Interviewer: What is the target, and where is its site?

Designer: It is a protease inhibitor I42 family protein. The site spans strands, loops and a short helical turn, facing the second and third helices of a 75-residue minibinder. Every structure and binding effect here is a computational judgment, not a measurement.

Interviewer: The target sequence is: MRRFLCCCIAAFGLSPNCWADKVLTQLEHQKTVVLKPKESLTVKLPTNPSTGYLWFLESSDTQADTLQLTQDWKFIPRDKNQRQPIGDTTWRFTAKQAGEVTLRFIYRKPWQGPEIEPLDIREYRLVVSEQG

The starting binder is: SEIEELRRLLEEVEELIRELAEVLEEFRPSLREMSDFVQSVRRRPPSENLEENLFALREIRRALREIGEYYAAQQ

Co-folded model of the target and the binder:
């Protein structure tokens, strides 16, 4: 009985997102996102690897008990018929136990030392909760 | 060993750079920077910054492989 609350938001002219996994893009920077246990999350960040810049997931302070990385980054081109390798870098996660995790992604060249500031930063606060 | 992995990574990354440089003119400046990094690692003792160099080379190799597969699929 308590489990049915996780999907109880009706779509009466509201967002119709009960058929898709949650996806975070650069637009959700610094927003808080609520997940239920066993829900999947995809982070999808625009990337042009021809510039030498790549997205990296920094160590979060908690991942094993609250949020599990289920797919490490993968580059997915937006248009496979284009010559330019413009697309998205993606990660997938699965929510586990209740708790909070902050995910922090940085856009930098992997060979540059820490004295060079990242070109971009995206952060998301994730709250895993049994109940909404 | 990690030093043997470093040697293998340096060779693999150099090969990927050469392959992509032949077909991807837009990438040549970035590939040159990657090549400069590879040479900088080769000029130092292999144990110097070993963990950082392994991390960077693994990420570079994966990125170059993903890009290479994308262009191979267009051929």
């Amino acid at each position: 009985m308590r489990r049915f609350l996780c999907c109880c938001i009706a779509a009466f002219g509201l967002s119709p997102n009960c058929w898709a996994d949650k996806v975070l893009t650069q637009l959700e920077h610094q927003k808080t996102v609520v997940l239920k246990p066993k829900e999947s999350l995809t982070v999808k960040l625009p990337t042009n690897p021809s510039t030498g810049y790549l997205w990296f997931l920094e160590s979060s302070d908690t991942q094993a008990d609250t949020l599990q990385l289920t797919q490490d980054w993968k580059f997915i081109p937006r248009d496979k018929n284009q010559r330019q390798p413009i697309g998205d870098t993606t990660w997938r996660f699965t929510a586990k136990q209740a708790g909070e995790v902050t995910l922090r992604f940085i856009y930098r060249k992997p060979w540059q030392g820490p004295e060079i500031e990242p070109l971009d930063i995206r952060e998301y606060r994730l709250v895993v909760s049994e109940q909404g | 060993s990690e030093i043997e992995e470093l040697r293998r990574l340096l060779e693999e990354v150099e090969e990927l750079i050469r392959e992509l440089a032949e077909v991807l003119e837009e990438f040549r400046p970035s590939l040159r920077e990657m090549s400069d990094f590879v040479q900088s690692v080769r000029r130092r003792p292999p144990s110097e910054n070993l963990e950082e160099n392994l991390f960077a080379l693994r990420e570079i190799r994966r990125a170059l492989r993903e890009i290479g597969e994308y262009y191979a699929a267009q051929q």

Does changing the binder's phenylalanine 37 to tyrosine reduce its affinity?

Designer: No, predicted affinity stays about the same, and the start remains the running best. Either ring lies against the target's Trp111 from helix 2, so the hydroxyl seems to add little.

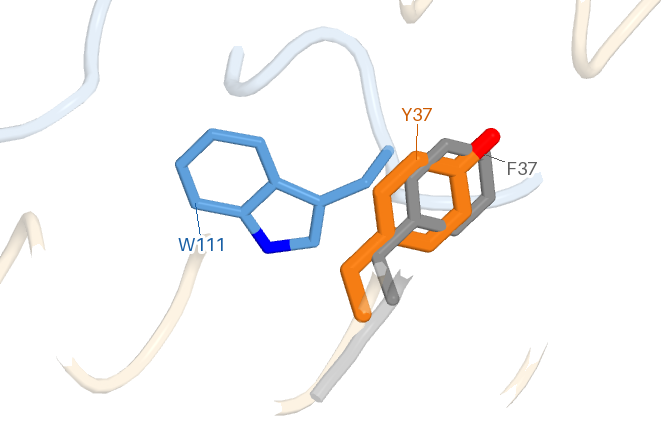
Phenylalanine 37 to tyrosine beside target Trp111, with the old side chain gray, the new one orange and target residues blue. Only one of the repeated predictions is pictured each time, with dashes for its possible hydrogen bonds; the discussion ignores those that don't recur across predictions.

Interviewer: Would a design with glutamate 26 to arginine and serine 30 to valine bind weaker or stronger?

Designer: Much weaker, by prediction. On helix 2, Ser30 hydrogen-bonds to the backbone of target Ser50, Thr51 and Gly52, while Glu26 grazes the target. The variant has no reliable placement, and neither substitution can be blamed alone.

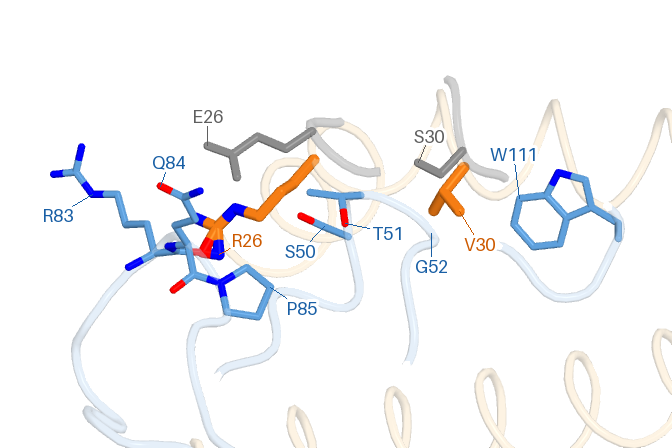
Serine 30 to valine and glutamate 26 to arginine, near target Ser50, Thr51, Gly52 and Arg83.

Interviewer: Consider glutamate 26 to isoleucine, phenylalanine 27 to histidine and methionine 34 to glycine. Do they raise, lower or preserve binding?

Designer: They lower predicted binding sharply, leaving the pose uncertain. Phe27 normally meets target Pro49, Ser50 and Pro85, and Met34 meets target Trp111. Losing nonpolar surface may hurt, and glycine may loosen helix 2.

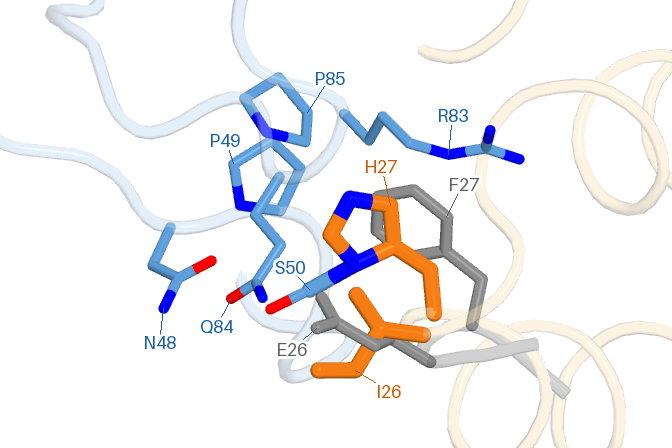
Phenylalanine 27 to histidine and glutamate 26 to isoleucine, near target Pro49, Ser50 and Pro85.

Interviewer: If the running best acquires glutamate 15 to arginine and methionine 34 to leucine, which way does binding move?

Designer: Probably nowhere, in the prediction, so neither is kept. Position 15, on helix 1, makes no lasting target contact, and leucine supplies a similar nonpolar surface against target Trp111.

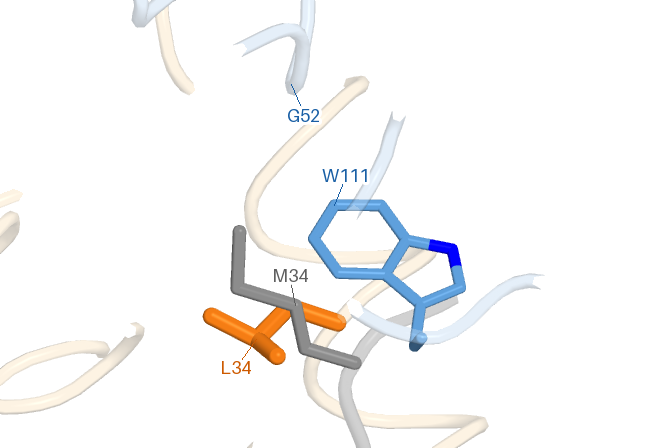
Methionine 34 to leucine, with target Gly52 and Trp111.

Interviewer: Does phenylalanine 37 to isoleucine reduce affinity?

Designer: Yes, predicted affinity falls steeply, and no dependable complex emerges. Since tyrosine is tolerated here, the target's Trp111 probably needs a broad aromatic partner, which branched isoleucine cannot provide.

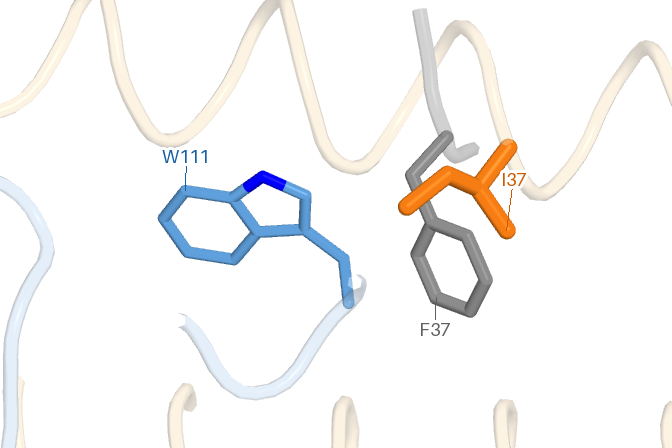
Phenylalanine 37 to isoleucine, beside target Trp111.

Interviewer: Would glutamate 33 to alanine make binding weaker or stronger?

Designer: Weaker, as computed, with an uncertain pose. From helix 2, Glu33 forms a salt bridge with target Lys109 and rests against target Trp111. Alanine has neither its charge nor its reach, which plausibly explains the loss.

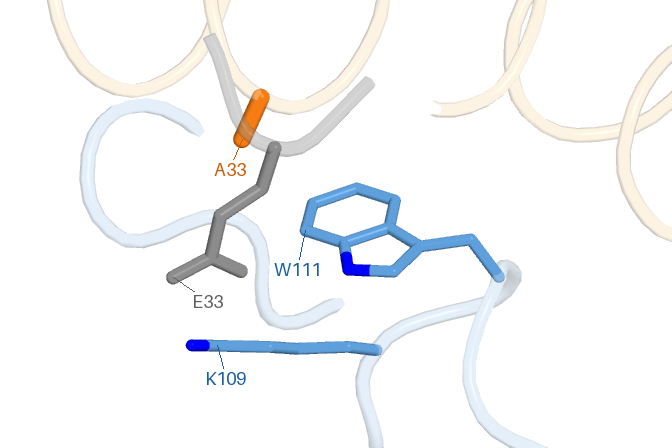
Glutamate 33 to alanine, with target Lys109 and Trp111.

Interviewer: Consider glutamate 59 to glycine. What happens to binding?

Designer: Predicted binding is preserved, and the running best stands. On helix 3, Glu59 touches target Phe56 and hydrogen-bonds to target Trp73, whereas glycine only brushes the surface. New contacts from the binder's Ala63, Glu66 and Tyr70 may compensate.

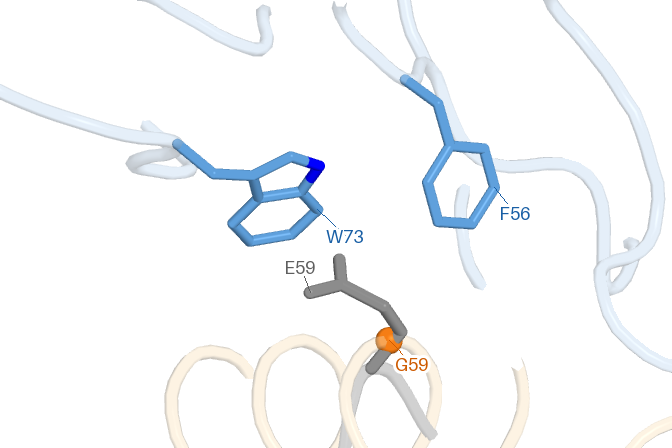
Glutamate 59 to glycine, with target Phe56 and Trp73.

Interviewer: Suppose we change arginine 62 to lysine. Where does binding go?

Designer: Far upward, by prediction, making this the running best. Both helix 3 residues lie against target Trp73 and hydrogen-bond to its backbone, but lysine drops the salt bridge to target Asp72. Meanwhile, binder Glu26 pairs with target Arg83, and binder Glu66 reaches target Phe75. Slimmer lysine may let the binder settle better, though the local contacts don't explain so large a gain.

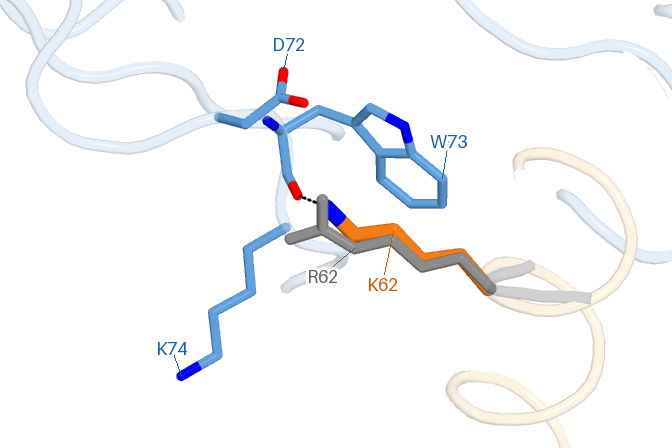
Arginine 62 to lysine, with target Asp72, Trp73 and Lys74.

Interviewer: Do glutamate 26 to valine, serine 30 to valine and isoleucine 67 to valine together reduce affinity?

Designer: No, they raise predicted affinity, and all carry forward. Val26 trades the salt bridge for packing against target Arg83 and Pro85. Val30 replaces hydrogen bonds with packing along target Ser50, Thr51 and Gly52, while Val67 stays against target Pro49. Compact nonpolar groups may suit this patch, but none earns individual credit. Val30 also appears in the poor design with Arg26, so context seems to matter.

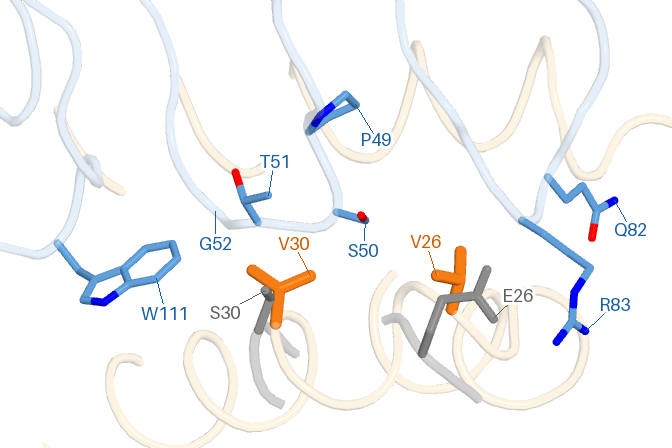
Serine 30 to valine and glutamate 26 to valine, near target Ser50, Thr51, Gly52 and Arg83.

Interviewer: Would the alanine 63 to proline design bind weaker or stronger?

Designer: Much weaker, as modelled. Proline keeps alanine's contact with target Leu54 and adds Trp73, but binder Ala56 and Glu59 lose interactions. Lacking a backbone amide hydrogen, proline probably distorts helix 3.

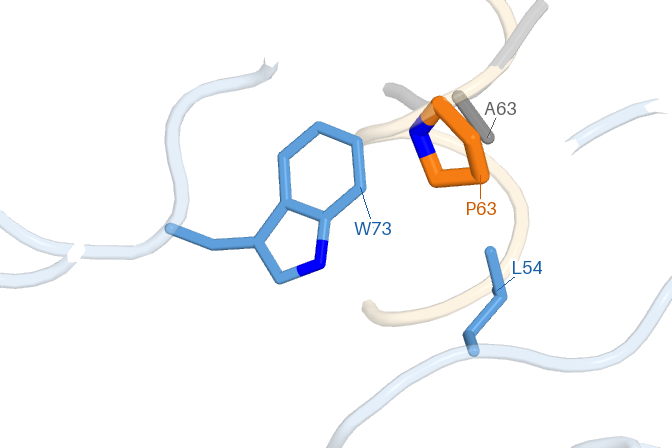
Alanine 63 to proline, with target Leu54 and Trp73.

Interviewer: Take glutamate 11 to arginine, alanine 56 to arginine and lysine 62 to arginine. Is binding raised, lowered or preserved?

Designer: Greatly lowered, in the prediction. Position 11 stays off the interface. Arg56 puts bulk and charge against target Pro110 and Trp111, where alanine meets only the proline. Arg62 regains target Asp72 but reverses a favorable substitution, so Arg56 is not necessarily responsible.

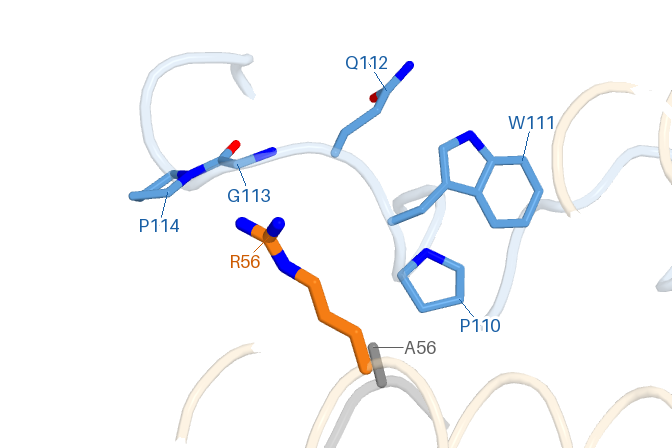
Alanine 56 to arginine, beside the target loop from Pro110 to Pro114.

Interviewer: If the running best takes isoleucine 60 to arginine and tyrosine 70 to phenylalanine, how does binding move?

Designer: Steeply downward, as computed, with no trustworthy pose. Arginine brings charge to where Ile60 nestles against target Pro110 and Trp111. Phenylalanine removes the hydroxyl from a ring beside target Pro77. Either could contribute.

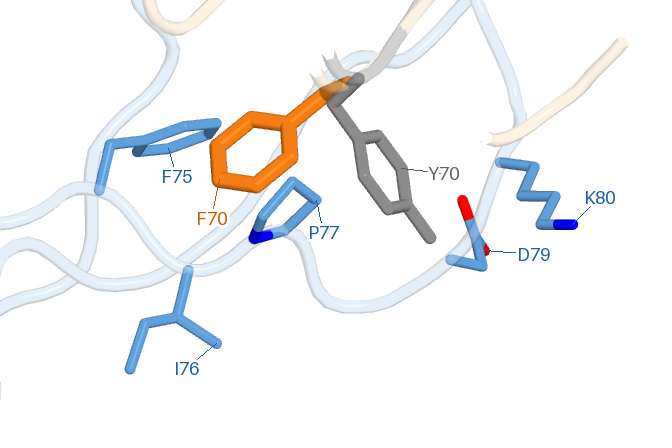
Tyrosine 70 to phenylalanine, overlaid on the earlier design's pose near target Pro77, Asp79 and Lys80.

Interviewer: Does leucine 24 to serine reduce affinity?

Designer: No, predicted affinity rises, giving a new running best. This binder loop position loses its contact with target Gln82, but binder Glu25 gains a salt bridge to target Arg83, and binder Tyr70 hydrogen-bonds to the Gln82 backbone. A small polar residue may let its neighbors sit more favorably.

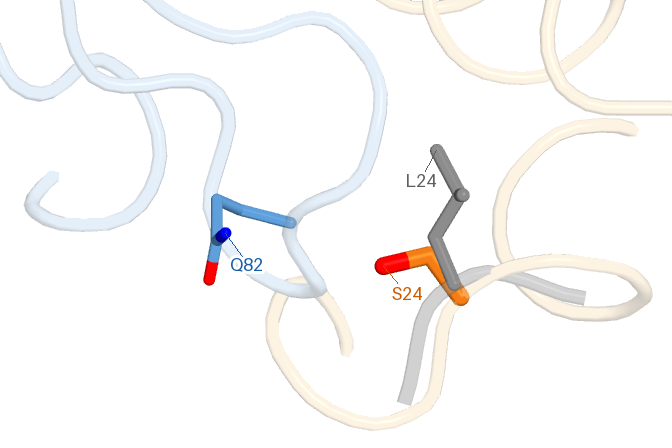
Leucine 24 to serine, near target Gln82.

Interviewer: Would glutamate 25 to proline, valine 26 to glycine and lysine 62 to arginine weaken or strengthen binding?

Designer: Weaken it, by prediction. Positions 25 and 26 both let go of target Arg83, and Arg62 touches target Trp73 without lysine's hydrogen bond. Binder Phe27 also leaves target Pro49 and Pro85. The start of helix 2 may be disturbed, though the effects cannot be separated.

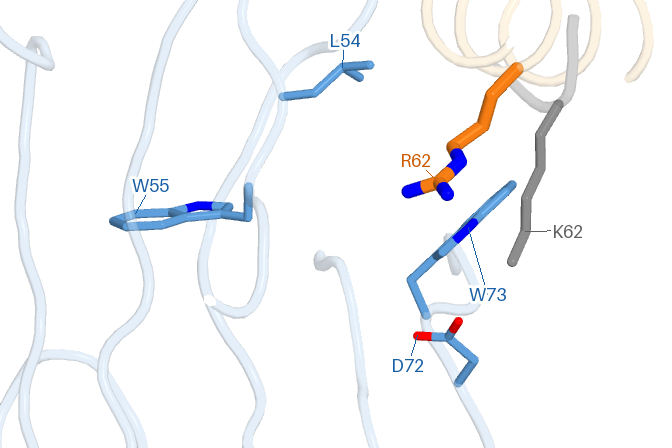
Lysine 62 to arginine, with target Leu54, Trp55, Asp72 and Trp73.

Interviewer: Consider isoleucine 60 to tryptophan. Does it raise, lower or preserve binding?

Designer: It lowers predicted binding greatly. Tryptophan keeps the target's Pro110 and Trp111 and also reaches its Gly52 and Leu54, while binder Tyr71 loses packing against target Arg83. Despite touching more, the ring is probably too bulky for this space.

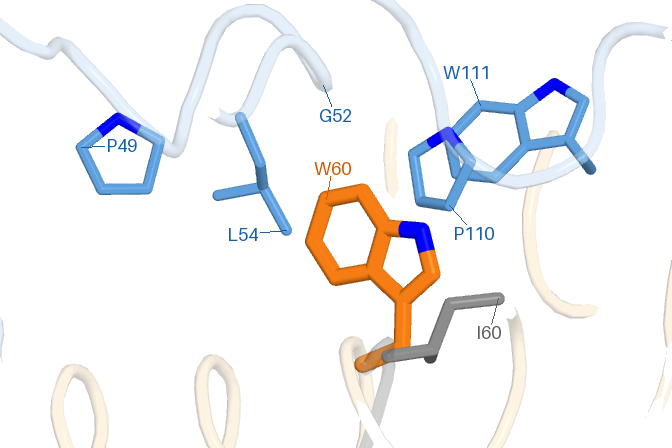
Isoleucine 60 to tryptophan, among target Gly52, Leu54, Pro110 and Trp111.

Interviewer: With glutamate 33 to valine, which direction would binding take?

Designer: Far downward, as modelled, and the binder cannot be placed reliably. Like alanine, valine cannot pair with target Lys109, and nonpolar surface near target Trp111 apparently does not make up for that.

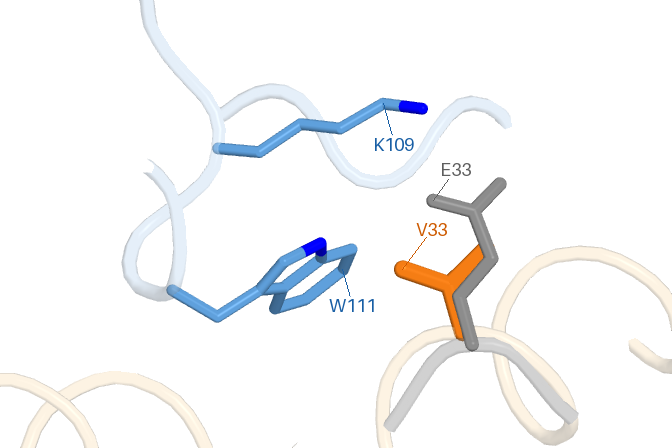
Glutamate 33 to valine, overlaid on the earlier design's pose beside target Lys109 and Trp111.

Interviewer: Do phenylalanine 55 to valine and alanine 63 to isoleucine reduce affinity?

Designer: No, they raise predicted affinity, and both are kept. Val55 gives up contact with target Phe56. Where alanine meets only the target's Leu54, Ile63 also reaches its Pro49, Trp73 and Phe75. Binder Glu59 gains a salt bridge to target Arg108. Filling the hydrophobic hollow at 63 is a plausible cause, although neither substitution is tested alone.

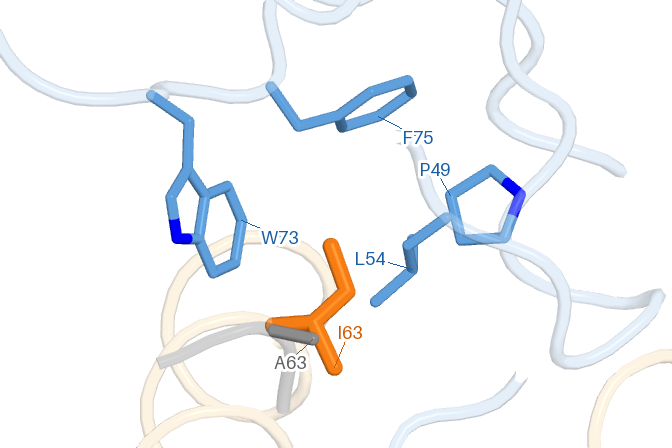
Alanine 63 to isoleucine, among target Pro49, Leu54, Trp73 and Phe75.

Interviewer: Which design is best overall?

Designer: That one, with a confidently modelled interface and far better predicted binding than the start. It carries Ser24, Val26, Val30, Val55, Lys62, Ile63 and Val67.

Its sequence is: SEIEELRRLLEEVEELIRELAEVSEVFRPVLREMSDFVQSVRRRPPSENLEENLVALREIRKILREVGEYYAAQQ

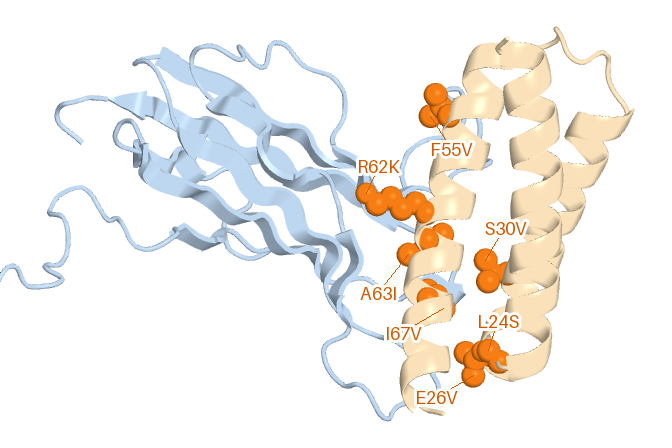
The whole final complex, with the target pale blue, the binder pale orange and side chains that differ from the start as orange spheres.

Interviewer: What does this target want from a binder?

Designer: On helix 2, the predictions favor surrounding target Trp111 with an aromatic ring at 37, methionine or leucine at 34, and a glutamate at 33 that also pairs with target Lys109. They favor serine at loop position 24 and, as a group, valines at 26, 30 and 67, with Phe27 retained against target Pro49 and Pro85.

On helix 3, they favor isoleucine at 60, lysine over arginine at 62, and isoleucine at 63, at least alongside Val55. The binder's Tyr70, Tyr71 and Gln74 supply hydrogen bonds to the target backbone between Asp79 and Arg83.

They argue against removing the charge at 33 or the ring at 37, putting tryptophan at 60, and placing proline at 63. Arginine at 26, 56 or 60 and glycine at 26 or 34 are also suspect, though each appears only in combination with other substitutions.